# Mutating a nanobody against the toxin RelE

The target was the addiction module toxin RelE from the Patescibacteria group: MFENLKTTIYYYTFSGRENPIKEFLDSLEETQQVKVLRLFQSIEEYGLQAVAPHLKKVTGTPLWEMRILGKDNIRIFYVVPKKNAVLVLHGFIKKKQKTPRGEIDLALQRYDKWKRGLTG

The starting binder was a 118-residue nanobody: EVQLVESGGGLVQPGGSLRLSCAASGFTGRLDVYSWVRQAPGKGLEWIGRIILSVITKYNPSLQSLVTISRDNSKNTLYLQMNSLRAEDTATYYCARGEYVNSPPEYWGQGTTVTVSS

The predicted pose of the binder on its target:
Amino acid sequence: MFENLKTTIYYYTFSGRENPIKEFLDSLEETQQVKVLRLFQSIEEYGLQAVAPHLKKVTGTPLWEMRILGKDNIRIFYVVPKKNAVLVLHGFIKKKQKTPRGEIDLALQRYDKWKRGLTG
Amino acid sequence: EVQLVESGGGLVQPGGSLRLSCAASGFTGRLDVYSWVRQAPGKGLEWIGRIILSVITKYNPSLQSLVTISRDNSKNTLYLQMNSLRAEDTATYYCARGEYVNSPPEYWGQGTTVTVSS
Repeated sequence: MFENLKTTIYYYTFSGRENPIKEFLDSLEETQQVKVLRLFQSIEEYGLQAVAPHLKKVTGTPLWEMRILGKDNIRIFYVVPKKNAVLVLHGFIKKKQKTPRGEIDLALQRYDKWKRGLTG
Repeated sequence: EVQLVESGGGLVQPGGSLRLSCAASGFTGRLDVYSWVRQAPGKGLEWIGRIILSVITKYNPSLQSLVTISRDNSKNTLYLQMNSLRAEDTATYYCARGEYVNSPPEYWGQGTTVTVSS
């Protein structure tokens, strides 16, 4: 019997063998990994409201963004597909002032694929 | 090739303490979730807790005052420290590993048996 969490975080996967979110997190330095996973744990225990200063809507899309600013500059795109669920779609380190369009497009493509799997 | 091996079980008196070990080999990911789970004779599985990245722990609330999960910085060994043991803690204790938070573990060890008896 697993613990009863307030919010569940799901990682986007393709075919069940590829986990690009895990691959992204594995590429981070350990201190960065800890920051991201503590943010996730706060969301799981207390919901998205508990980390509101880290969150921003991606204008014109269904996407939201979790942000770790400063020298880390980590961005994580997600959606809320249902109450008490967070689907993490894409993570990257922001190297330029503007988010590259390709990062947004990748997250949107993953969300579209995920939606088709849910309806199938 | 991938393997989880628990050790450290045995007979212990009530009120005693015991530290179980779980040696993990053949795994390459740093972000995997390691869990301790126990099964008392004739009972179902009971989740004890889990650890990620050697620092981020979560415990079954009913057990959290009695147990501590840690990982050796030299790597690949998890520990379950248990204190103030009682007869009801008699169980087979399993180490398990999964790739996702809140996902069922994919890999399980064979278990190590703890008997708490005077």

Residues are numbered sequentially along each chain, not by an antibody scheme. All structures and binding changes were computed from predicted interfaces rather than measured.

The site on RelE was largely helical, with hydrophobic Leu25, Val34 and Leu37 set among polar residues. In the binder's first antigen-binding loop, CDR1, Leu31 rested against target Leu25 and Asp26. Leu53, Val55 and Ile56 of CDR2 covered the patch around target Val34 and Leu37. Binder Arg50 and Asn102 formed hydrogen bonds with target Gln41 and Glu44, respectively, and binder Lys58 made a salt bridge with target Glu45.

Each step mutated the parent, meaning the best binder so far, and was compared with it.

## Step 1: Y100K

Y100K weakened predicted binding. Tyr100 in CDR3 had lain against target Asn19, whereas the lysine variant could not be placed reliably. A flexible, charged chain was probably a poor substitute for the ring's broad surface.

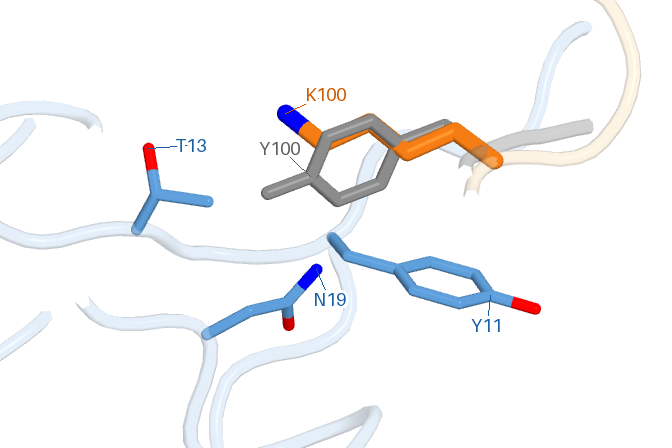
Y100K overlaid on the parent's pose, with the old side chain gray, the new one orange, and target Tyr11, Thr13 and Asn19 blue. Only one of the repeated predictions is pictured each time, with dashes for its possible hydrogen bonds; a bond that most other predictions lack is treated as absent in the text.

## Step 2: R30S

The outcome of R30S was a predicted loss of binding. Arg30 in CDR1 had only grazed target Asp26 and Gln33, and the variant's position was uncertain. Such light contacts did not explain the loss.

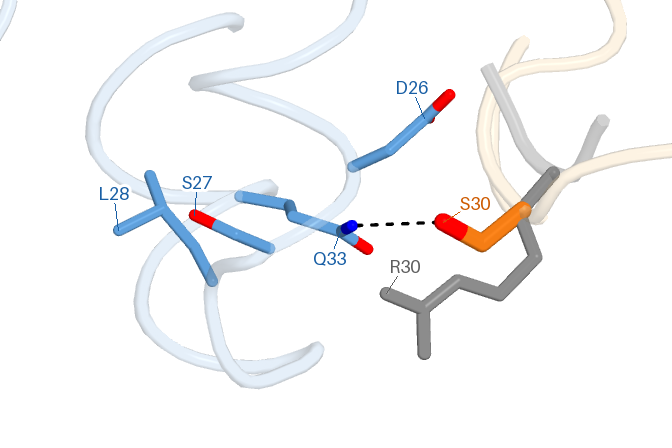
R30S with target Asp26, Leu28 and Gln33.

## Step 3: N102D

Under N102D, computed affinity went down, and no dependable binding mode emerged. Asn102 in CDR3 had hydrogen-bonded to target Glu44. Aspartate has a similar shape but lacks the amide donor, and its charge may have repelled the glutamate.

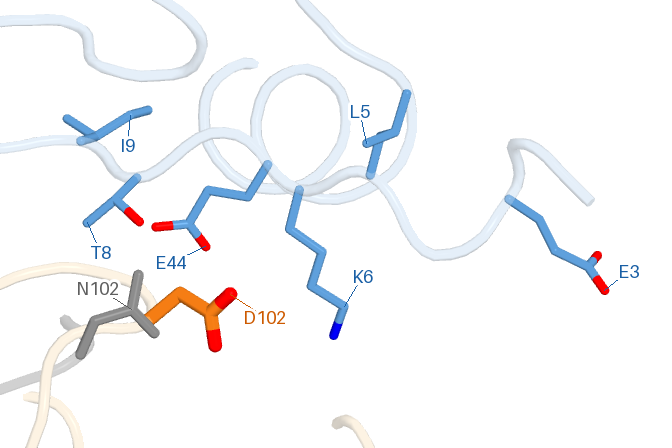
N102D with target Glu3, Lys6 and Glu44.

## Step 4: L31I, Y100N and P104K

Modelled engagement of RelE by the L31I, Y100N and P104K variant waned, and its contacts were unresolved. Binder Leu31 and Tyr100 had both touched the target, while Pro104 in CDR3 had no lasting contact. No single mutation could be blamed.

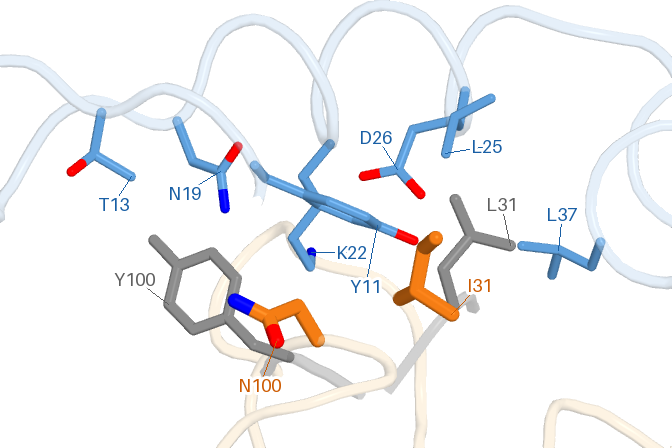
L31I and Y100N overlaid on the parent's pose, near target Asn19, Leu25 and Asp26.

## Step 5: V55F

V55F likely made a poorer binder than the parent, according to the prediction. Val55 in CDR2 had sat against target Val34. The variant had no convincing fit, perhaps because the ring was too bulky there.

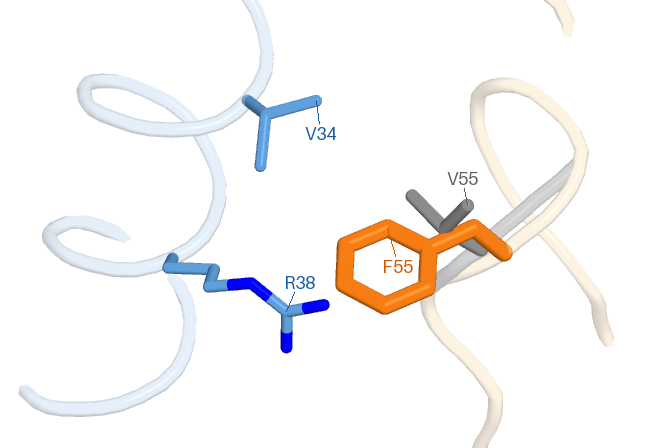
V55F overlaid on the parent's pose, near target Val34 and Arg38.

## Step 6: L31I, R50F and N102D

L31I, R50F and N102D together weakened predicted binding and left the pose in doubt. Phenylalanine could not reproduce the hydrogen bond from CDR2 Arg50 to target Gln41, although N102D had already been unfavorable alone. The starting design remained the parent.

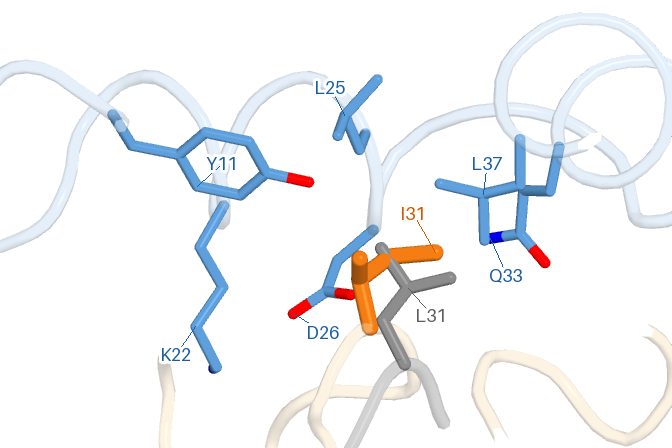
L31I with target Leu25, Asp26 and Gln33.

## Step 7: P105F

The outcome of P105F was a predicted gain in binding, and the variant became the parent. Like the proline, Phe105 in CDR3 met target Phe2, and its aromatic ring plausibly offered more hydrophobic surface.

The binder also shifted. Its Tyr100 moved from target Asn19 to Leu37 and Phe40, its Val101 reached target Lys22, and its Asn102 lost the bond to target Glu44. The gain may therefore have reflected the whole rearrangement.

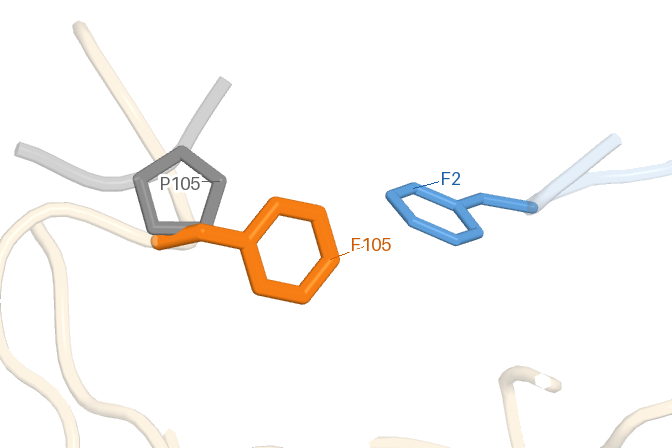
P105F with target Phe2.

## Step 8: E99R

Under E99R, computed affinity fell sharply, with no trustworthy placement. Glu99 in CDR3 had contacted target Lys22, so reversing its charge probably brought two positive groups together.

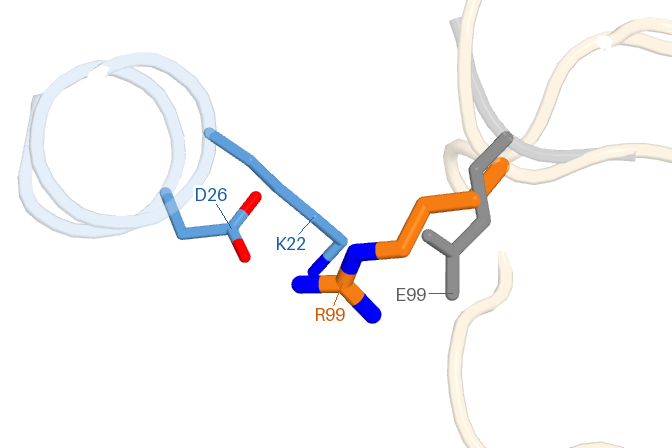
E99R overlaid on the parent's pose, near target Lys22 and Asp26.

## Step 9: L31H, I56D and K58S

Predicted engagement by the L31H, I56D and K58S variant waned greatly, and its interface was undefined. All three original side chains had touched RelE, with binder Ile56 covering target Val34, Leu37 and Arg38. Burying aspartate on that largely nonpolar patch was a plausible cost, though never tested alone.

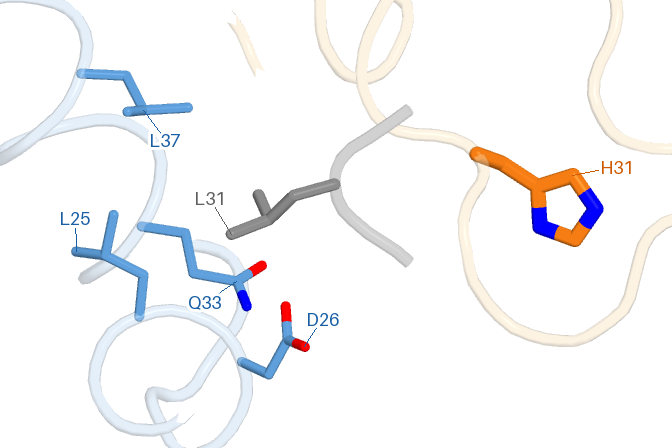
L31H overlaid on the parent's pose, near target Leu25, Asp26 and Gln33.

## Step 10: L31V, K58Y and Y100W

With L31V, K58Y and Y100W, the design was expected to bind better than the parent, and all three were carried forward. In CDR2, Lys58 had touched target Glu45, whereas Tyr58 lay against Phe2, Gln41 and Glu44 and hydrogen-bonded to the last. In CDR3, Trp100 covered target Tyr11, Lys22 and Leu25, replacing the tyrosine's bond to Tyr11 and contacts with Leu37 and Phe40.

The binder's shorter Val31 kept only target Gln33, and its Arg50 lost the bond to Gln41. The new rings may have outweighed these losses, but this step could not separate their contributions.

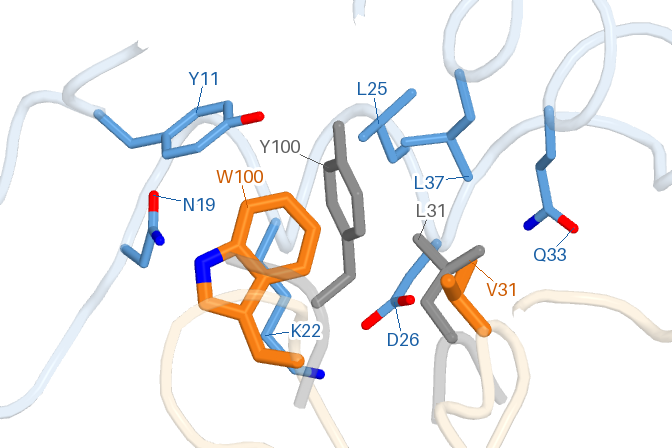
Y100W and L31V with target Tyr11, Lys22, Leu25 and Gln33.

## Step 11: E99R

E99R, applied to the new parent, greatly weakened predicted binding. Both side chains only brushed target Lys22. Binder Asp32 gained a salt bridge to that lysine, while binder Arg30 and Asn102 lost contact with target Asp26 and Tyr11, respectively. These exchanges hardly explained so large a loss, though charge repulsion remained plausible.

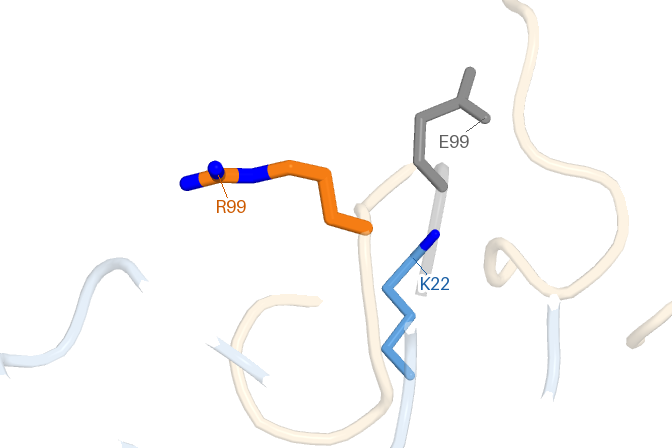
E99R with target Lys22.

## Step 12: V55E

The outcome of V55E was a large computed loss of binding, without a credible pose. A carboxylate was presumably ill suited to hydrophobic target Val34, the partner of binder Val55. Together with V55F, this suggested a preference for a side chain both small and nonpolar.

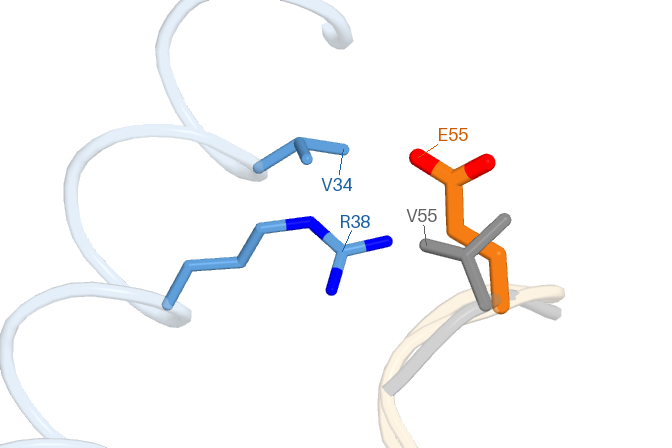
V55E with target Val34 and Arg38.

## Step 13: Y58F

Under Y58F, predicted affinity dropped steeply, and the binder could not be positioned with confidence. Phenylalanine kept the ring of binder Tyr58 and removed only its hydroxyl, pointing to the hydrogen bond with target Glu44 as an important anchor.

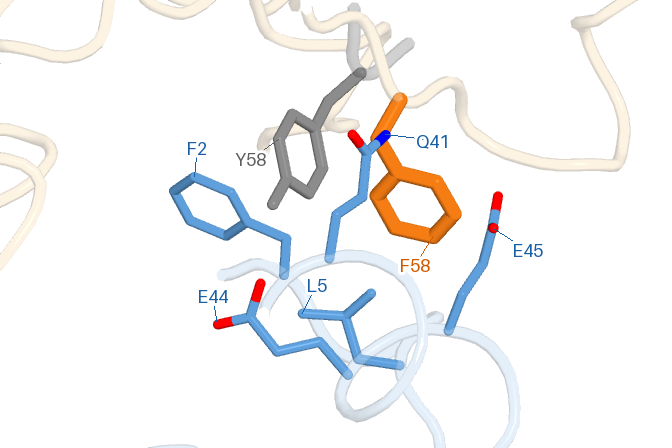
Y58F with target Phe2, Gln41 and Glu44.

## Step 14: V31L

Modelled engagement by the V31L variant intensified, making it the parent. Whereas binder Val31 had touched target Gln33, the longer leucine again reached Leu25 and Asp26. Among other adjustments, binder Ile52 met target Leu37, and binder Asn102 traded contact with target Tyr11 for a hydrogen bond to Asn19. This reversion suggested that step 10 had gained despite L31V.

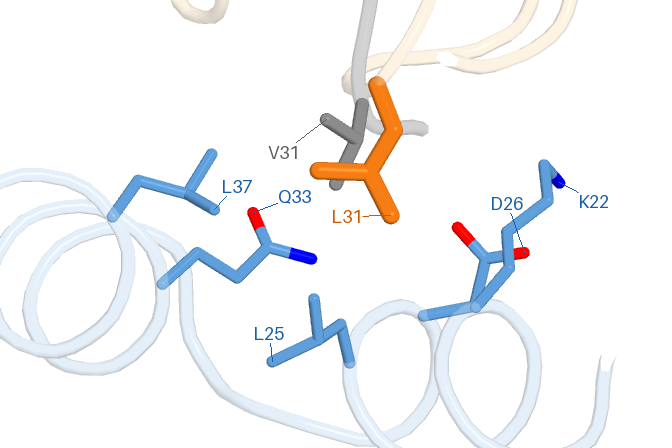
V31L with target Leu25, Asp26 and Gln33.

## Step 15: R30N, Y58I and E99Y

R30N, Y58I and E99Y gave a design predicted to bind far more poorly than the parent, in no clear orientation. Binder Arg30 had bonded to the backbone of target Leu28, and binder Glu99 had skimmed target Lys22. Isoleucine could not supply Tyr58's bond to target Glu44, a likely contributor given step 13, although the effects were not isolated.

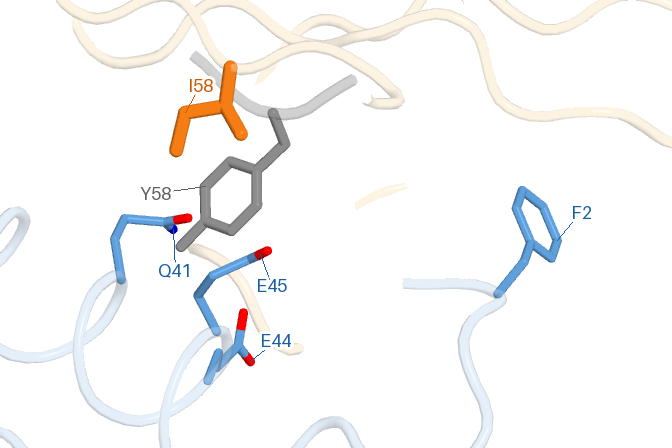
Y58I with target Gln41 and Glu44.

## Step 16: W100Y

W100Y weakened predicted binding. Binder Trp100 had covered target Tyr11, Lys22 and Leu25. With tyrosine the pose shifted, and the ring met target Leu37 and Phe40 and formed a hydrogen bond to Glu44. These contacts, even with a new salt bridge from binder Arg50 to that glutamate, apparently did not compensate for the larger indole. Tryptophan was retained.

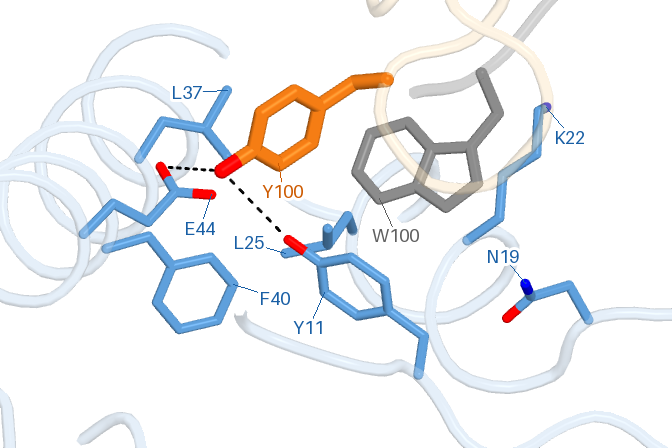
W100Y with target Tyr11, Lys22, Leu25, Leu37, Phe40 and Glu44.

## Step 17: V101I

The outcome of V101I was no real change in predicted binding. Either CDR3 side chain rested on target Tyr11, so the extra carbon seemed to add little. Binder Trp47 lost contact with target Met1, and binder Asn102 lost its bond to target Asn19, without evident net cost. The parent was kept.

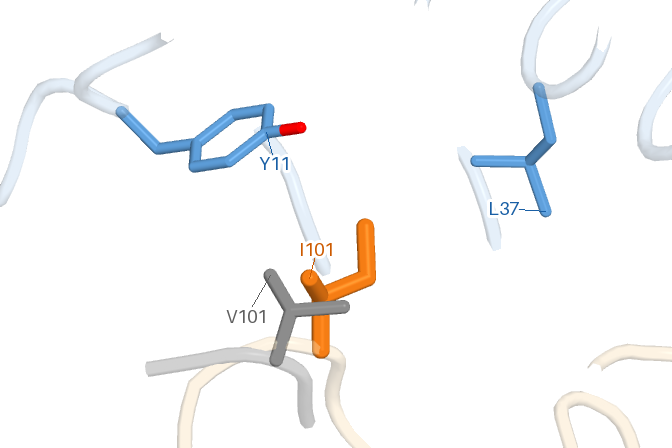
V101I with target Tyr11 and Leu37.

## The final design

The best design was that of step 14: EVQLVESGGGLVQPGGSLRLSCAASGFTGRLDVYSWVRQAPGKGLEWIGRIILSVITYYNPSLQSLVTISRDNSKNTLYLQMNSLRAEDTATYYCARGEWVNSPFEYWGQGTTVTVSS

It differed from the start by K58Y, Y100W and P105F and was predicted to bind far better, with moderate confidence in the modelled interface.

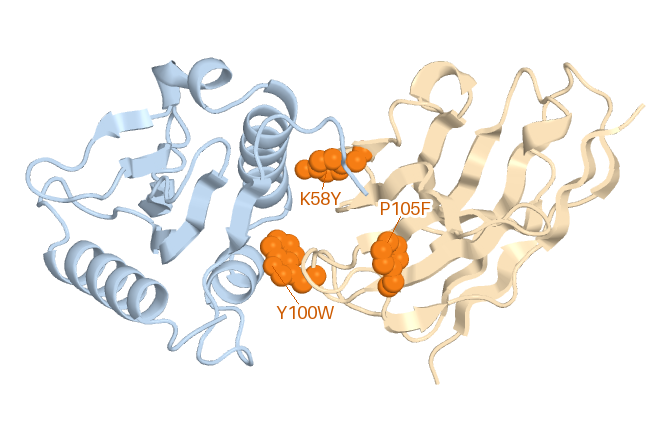
The final complex, with RelE pale blue, the binder pale orange and the side chains from K58Y, Y100W and P105F as orange spheres.

## What RelE wants from a binder

The predictions favored three aromatic binder residues: Tyr58, with its hydroxyl bonded to target Glu44; Trp100, spread across target Tyr11, Lys22 and Leu25; and Phe105, against the target's N terminus. Aliphatic side chains supplied much of the remaining interface. Binder Leu31 had the length to reach target Leu25, while Ile52, Leu53, Val55 and Ile56 of CDR2 covered the helix around target Val34 and Leu37. Binder position 101 accepted valine or isoleucine.

The predictions also favored keeping binder Arg30, Glu99 and Asn102. They argued against bulk or negative charge at position 55, positive charge at 99 or 100, an acid at 102, shortening the side chain at 30 or 31, and removing the hydroxyl at 58.